Mutating a minibinder against LpqV

The target was the LpqV protein from Mycobacteriaceae.

Target sequence: MTTAVGAPAESTEDDYFQACMAARTWMEQRGDDLRVQIEPYLAMVQSTQSAGPATFGAPWSELSAGQQSAVIVAVEAAADRMCG

Starting minibinder: SVEEFRRAVEAFKRLAREKGLENTPLVKEAFRVMADFLSGKASKEELLSVFRKIVEEDEEFRSEVSRLRLLLHRYAFSPEAERAAEVVREVARQ

Folding the sequences together gives this model.
Amino acid sequence: MTTAVGAPAESTEDDYFQACMAARTWMEQRGDDLRVQIEPYLAMVQSTQSAGPATFGAPWSELSAGQQSAVIVAVEAAADRMCG
Amino acid sequence: SVEEFRRAVEAFKRLAREKGLENTPLVKEAFRVMADFLSGKASKEELLSVFRKIVEEDEEFRSEVSRLRLLLHRYAFSPEAERAAEVVREVARQ
């Protein structure tokens, strides 16, 4: 699920920023065109279930629908280099 | 809260005014697209496109656009979406 719809994005501004920077760091290691990295990145965080800043300190499956939406919004912002 | 959202939209408008961009077609489009996104009349891609253009015009918008991006996605899919759209339109008219 690369772009969620239907759930209001739910996060603190700090959680959002941390998720955005984690995504941006990962994407930049793989090349300069960050937008092509959105789907691979989201597939990776959804499958690995790590509890790091990429997913607000919890595995993807433990996030609410709103938190999952906020992660996706953050990853899209990372691809635009607009984390803030 | 919707009041926090209003303050973020007002901060964006204030920065545009300080930069002399407030009455440009780009900033007017940004307000229209934000309100339309909240009302379900503009797509996420349209919103992201106008925000990219804003930051390309002046990097100092990056922080305000980042905050608005999160808040817009918070309200667009909530019962408060139309109230948030009204806030954008009210601020645009200031």

Every structure and outcome here came from computational prediction, and no affinity was measured.

1. With R52E applied to the starting design, which was the first reference, predicted binding was reduced. Arg52, on the binder's third helix, had rested against target Asp80 and formed a salt bridge with it, despite lying near target Arg35. The variant could not be placed reliably on the target. Glutamate might have suited Arg35, but its repulsion from Asp80 probably mattered more.

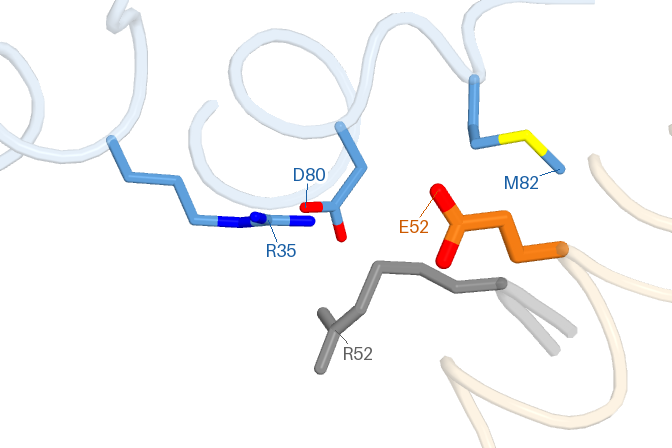
R52E near target Arg35, Asp80 and Met82, with the old side chain in gray, the new one in orange and target residues in blue. Each close-up shows one of several predicted models, with close polar atoms joined by dashes; some don't hold up in repeat predictions, and the text doesn't count them.

2. Relative to the reference, R62Y made the design a much poorer binder in the prediction. Arg62, on the binder's fourth helix, had hydrogen bonded to the backbone of target Arg81 and leaned against target Gly84. With tyrosine, no dependable binding arrangement emerged. The target's C-terminal loop may need a long, flexible hydrogen bond donor that can reach its backbone carbonyls.

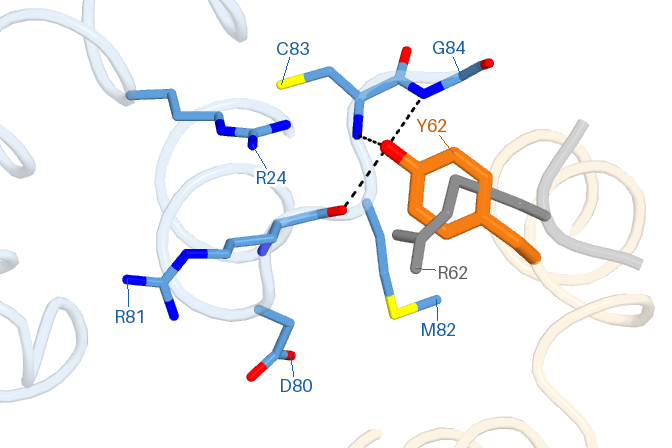
R62Y beside target Asp80, Arg81, Met82, Cys83 and Gly84.

3. F77R, when placed in the reference, left modelled binding about where it was. Phe77, in the binder loop after the fourth helix, had lain against target Pro8, whereas the arginine hydrogen bonded to the backbone of target Val5. A polar contact apparently made up for a nonpolar one along this N-terminal stretch. The reference kept its phenylalanine.

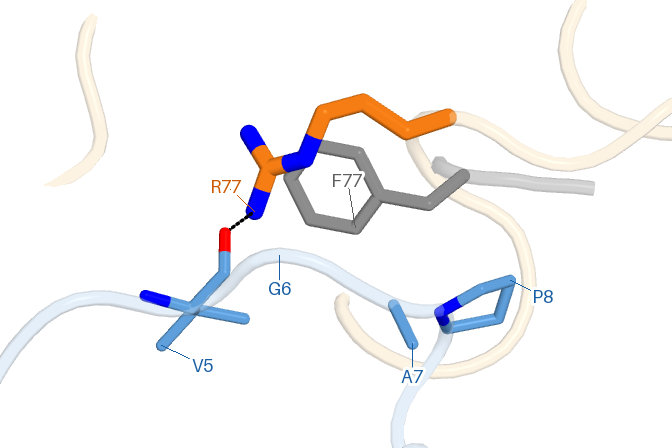
F77R alongside target Val5, Gly6, Ala7 and Pro8.

4. For R69E, the call was greatly weakened predicted binding. From the binder's fourth helix, Arg69 had formed a salt bridge with target Asp80, hydrogen bonded to the backbone of target Glu76 and touched target Ala77. The variant's position on the target was uncertain. The likely problem was a new carboxylate facing a helix that already carried acidic side chains.

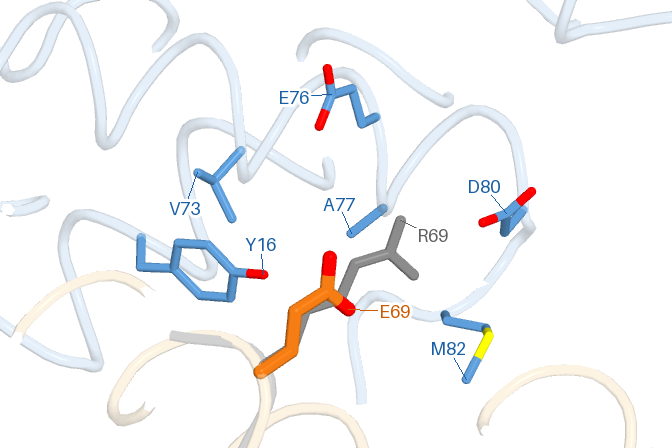
R69E, with the variant overlaid on the earlier design's pose, near target Glu76, Ala77, Asp80 and Met82.

5. With R74L applied, binding was expected to be sharply reduced. Arg74, late in the binder's fourth helix, had donated a hydrogen bond to the backbone of target Ser11, and the leucine variant gave no trustworthy complex. Leucine has neither a charge nor a polar tip, so it was plausibly a poor partner for exposed loop backbone.

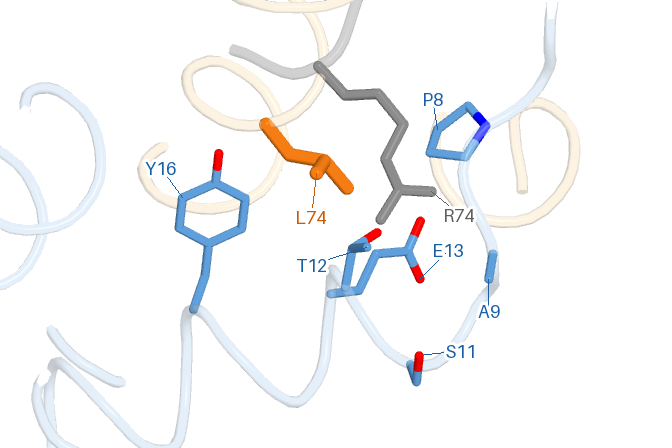
R74L near target Pro8, Ala9, Ser11, Thr12 and Glu13.

6. Compared with the reference, R62F gave a far poorer predicted binder. As with tyrosine, the modelling found no convincing fit. Phenylalanine could not reproduce the hydrogen bond from binder Arg62 to the backbone of target Arg81. The similar results suggested that an aromatic ring, with or without a hydroxyl, could not do arginine's job here.

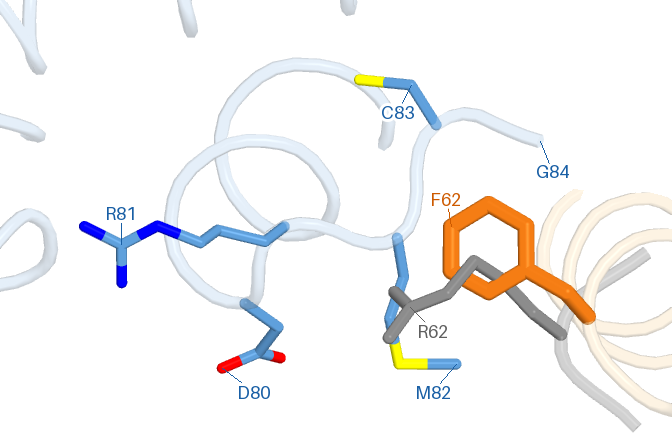
R62F beside target residues Asp80 through Gly84.

7. Placing R74K in the reference left computed binding essentially unchanged. The binder's lysine only grazed target Pro8 and Ala9 and lacked the hydrogen bond to target Ser11, so that particular bond seemed dispensable. Set against the leucine result, this pointed to a flexible, positively charged side chain as the useful feature, perhaps because the nearby target sequence is acidic. Arg74 stayed in the reference.

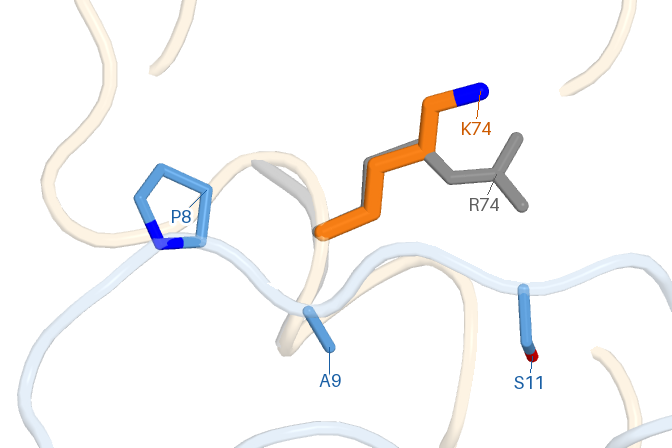
R74K near target Pro8, Ala9 and Ser11.

8. The verdict on R74D was much weaker predicted binding than the reference. This variant could not be positioned with any certainty. Aspartate shortened the binder side chain that had reached the backbone of target Ser11 and reversed its charge. That fitted a preference for a long cation near the target's Glu10 and Glu13, although it did not prove one.

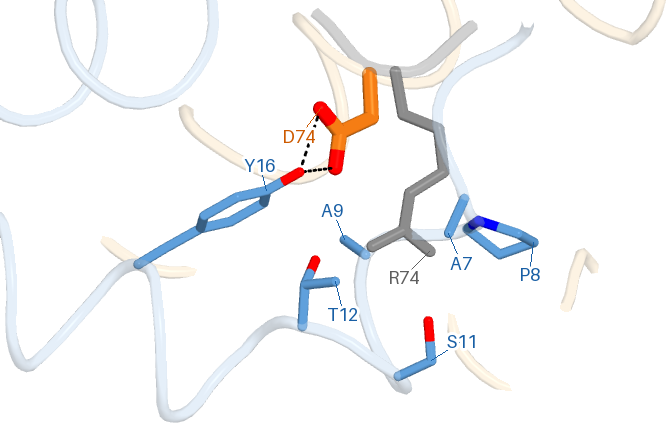
R74D near target Ala7, Pro8, Ala9, Ser11 and Thr12.

9. With L70F applied, predicted binding was greatly enhanced. Leu70, on the binder's fourth helix, had contacted target Tyr16, and the phenylalanine covered both Tyr16 and Glu13. The broader ring probably filled the space against this target helix more completely. Elsewhere, binder Arg62 added a hydrogen bond to the backbone of target Asp80 but left Gly84. Binder Ser66 traded its hydrogen bond to target Cys83 for contact with Met82, and binder Lys44 settled against target Glu76. This variant became the reference.

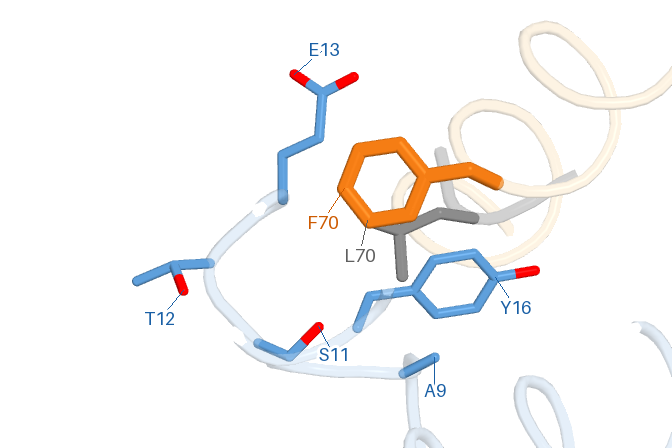
L70F with target Ser11, Thr12, Glu13 and Tyr16.

10. Relative to the new reference, R74F made the design a much poorer binder as modelled. The ring gave up the hydrogen bond to target Ser11 and only brushed target Thr12. Neighboring contacts went too: binder Arg67 lost its salt bridge with target Glu13, binder His73 its backbone hydrogen bond with target Ala9, and binder Phe77 its contact with target Ala7. A bulky, uncharged residue seemed to unsettle this whole end of the interface.

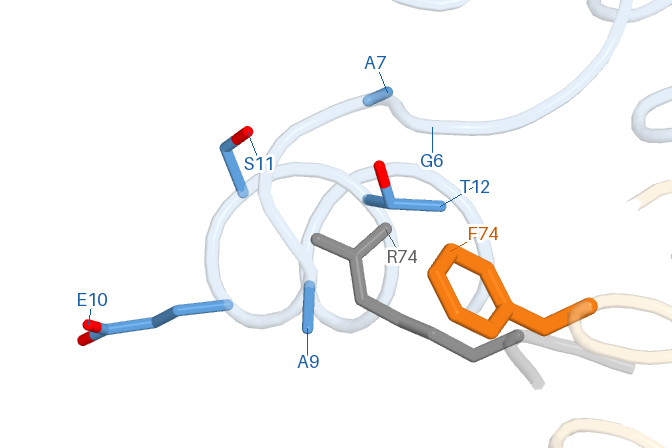
R74F near target Ala7, Ala9, Glu10, Ser11 and Thr12.

11. R62Y, R69I and F70V, placed together in the reference, shifted predicted binding very unfavorably, and no reliable complex was obtained. The binder gave up Arg62's hydrogen bonds to the backbone of target Asp80 and Arg81, Arg69's salt bridge with target Asp80, and Phe70's coverage of target Glu13 and Tyr16. R62Y had been very damaging alone and may have been enough, but the individual effects could not be separated.

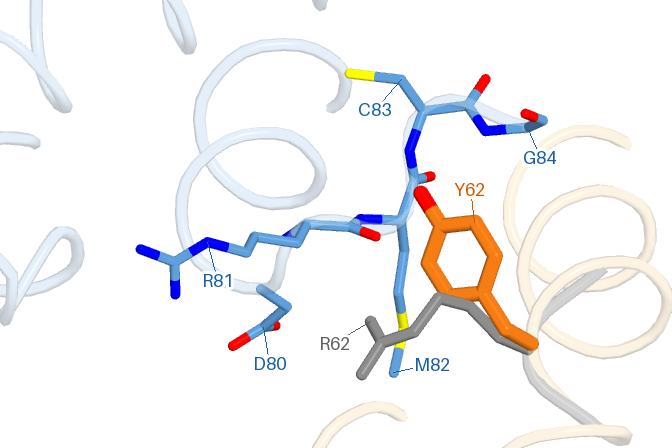
R62Y, with the variant overlaid on the earlier design's pose, beside target residues Asp80 through Gly84.

12. For F51K, the prediction was severely weakened binding. Phe51, on the binder's third helix, had made only glancing contact with target Met82, so its interface contacts did not explain why the variant had no well-defined placement. One possibility was that the ring supported the binder's own helical packing, which a charged lysine would disturb.

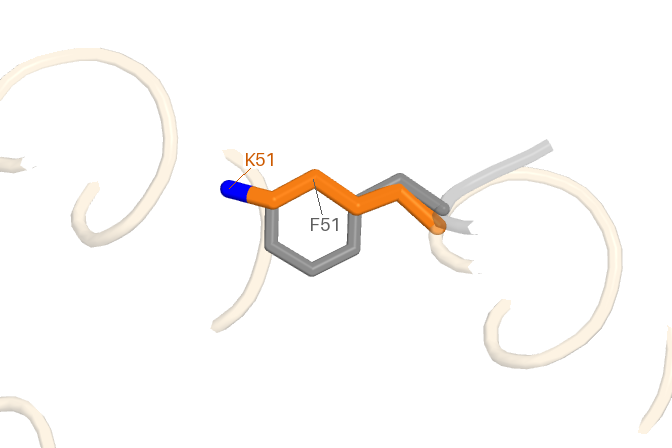
F51K, with no target residue close enough to be drawn.

13. With R52Y, F70H and F77A applied, expected binding was heavily reduced, and the modelled placement was doubtful. Tyrosine removed binder Arg52's salt bridge with target Asp80. Histidine offered a smaller, more polar ring to target Glu13 and Tyr16, and alanine removed the ring that had lain along target Gly6, Ala7 and Pro8. Any of these could have contributed, and none was tested alone.

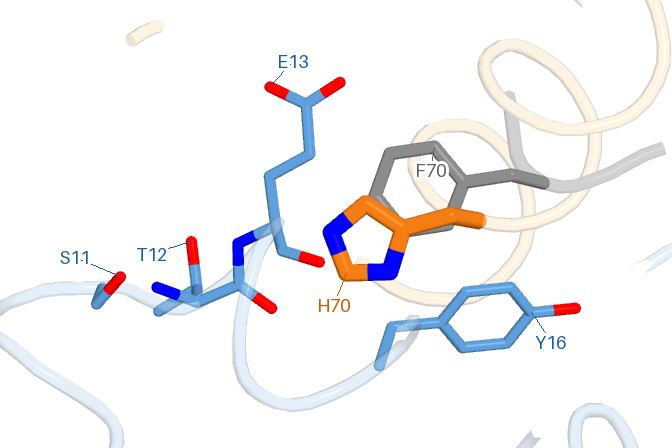
F70H near target Ser11, Thr12, Glu13 and Tyr16.

14. Relative to the reference, F51M, R69Y and F70L together gave a roughly equivalent predicted binder. Binder Met51 still just skimmed target Met82, and Leu70 kept target Tyr16 but lost Glu13. Binder Tyr69 gave up the Asp80 salt bridge, spread across target Val73, Glu76, Ala77 and Met82, and hydrogen bonded to Glu76. Since the return to leucine undid a large gain, something probably compensated, perhaps the tyrosine's wider contact. Arginine was evidently not essential at 69, but none of these mutations was kept.

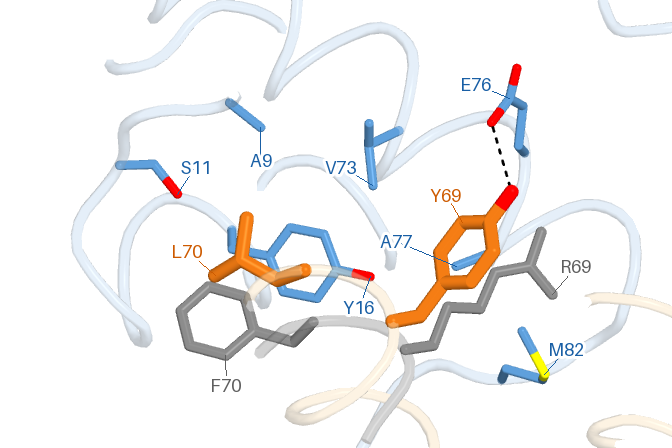
R69Y and F70L with target Tyr16, Val73, Glu76, Ala77 and Met82.

15. R62S, when introduced into the reference, shifted computed binding strongly for the worse. The serine only came within light contact of target Arg81, Met82 and Gly84, and Arg62's hydrogen bonds to the target backbone were gone. Binder Val65, Ser66 and Arg69 also lost their hold on target Met82. With a small polar residue faring as poorly as the aromatics, arginine's reach and hydrogen bonding seemed to hold this loop in place.

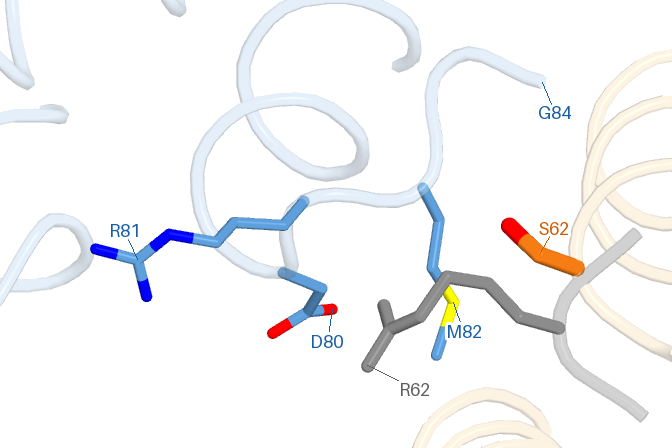
R62S near target Asp80, Arg81, Met82 and Gly84.

16. For L48R, the call was improved predicted binding. Leu48, on the binder's third helix, had hardly reached target Glu76, while the arginine lay against it and formed a salt bridge with target Asp80. A long cation plausibly suited this acidic face better than a short hydrocarbon. Binder Phe51 also closed in on target Met82, although binder Arg52 no longer pressed against target Asp80, nor binder Arg69 against Met82. The variant became the reference.

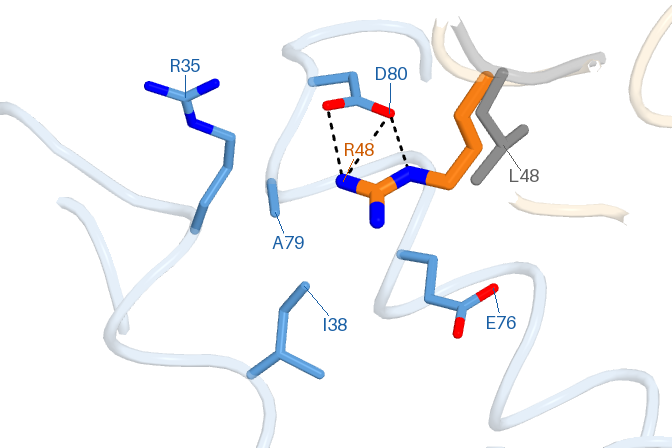
L48R near target Arg35, Ile38, Glu76, Ala79 and Asp80.

17. With S49E, R69I and R74K applied together, modelled binding was enhanced. Binder position 49, on the third helix, had no persistent target contact before or after, and Lys74 grazed target Pro8 and Ala9 much as arginine by then did. Binder Ile69 exchanged the Ala77 contact and Asp80 salt bridge for nonpolar contact with target Met82, while binder Ser66 gained a hydrogen bond to the backbone of target Gly84. With Arg48 already pairing with Asp80, position 69 may have been free to turn hydrophobic, although no single mutation could be credited. All three were kept.

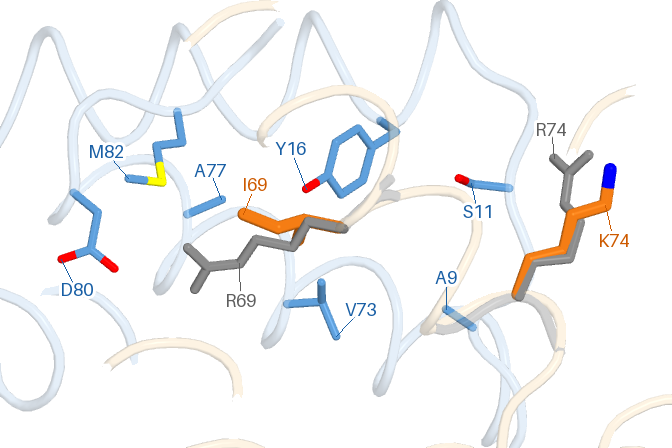
R69I and R74K with target Ala9, Ser11, Val73, Ala77, Asp80 and Met82.

That last variant was the best overall, carrying L48R, S49E, R69I, L70F and R74K. It had a confidently modelled interface and was predicted to bind far better than the starting design.

Final minibinder: SVEEFRRAVEAFKRLAREKGLENTPLVKEAFRVMADFLSGKASKEELREVFRKIVEEDEEFRSEVSRLIFLLHKYAFSPEAERAAEVVREVARQ

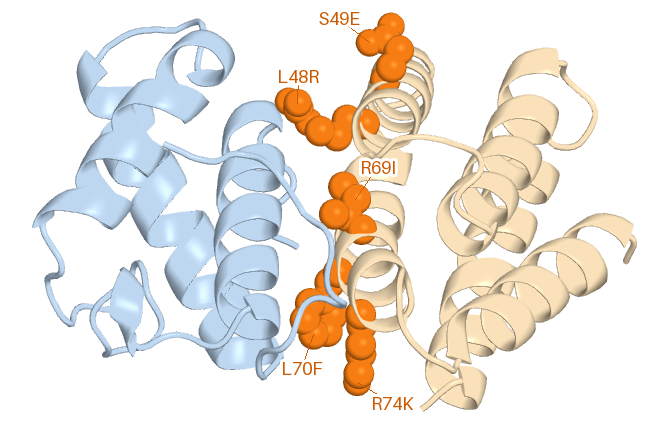
The whole final complex, with the target in pale blue, the binder in pale orange and the side chains that differ from the start as orange spheres.

For this target, the predictions favored positive charge facing its Glu76 and Asp80, supplied by binder Lys44 and Arg48. They favored arginine at binder position 62, bonding to the target's C-terminal backbone, with binder Val55, Val65, Ser66 and Ile69 gathered around target Met82. The clearest single gain came from phenylalanine at 70, against target Glu13 and Tyr16. Along the target's N-terminal loop, binder His73 supplied a backbone hydrogen bond, 74 did best as arginine or lysine, and 77 accepted phenylalanine or arginine. Position 69 accommodated arginine, or tyrosine or isoleucine in certain combinations.

The predictions disfavored glutamate at binder positions 52 and 69, aromatics or serine at 62, and hydrophobic or acidic residues at 74. They also disfavored lysine at 51, a reminder that a residue with little target contact could still matter a great deal.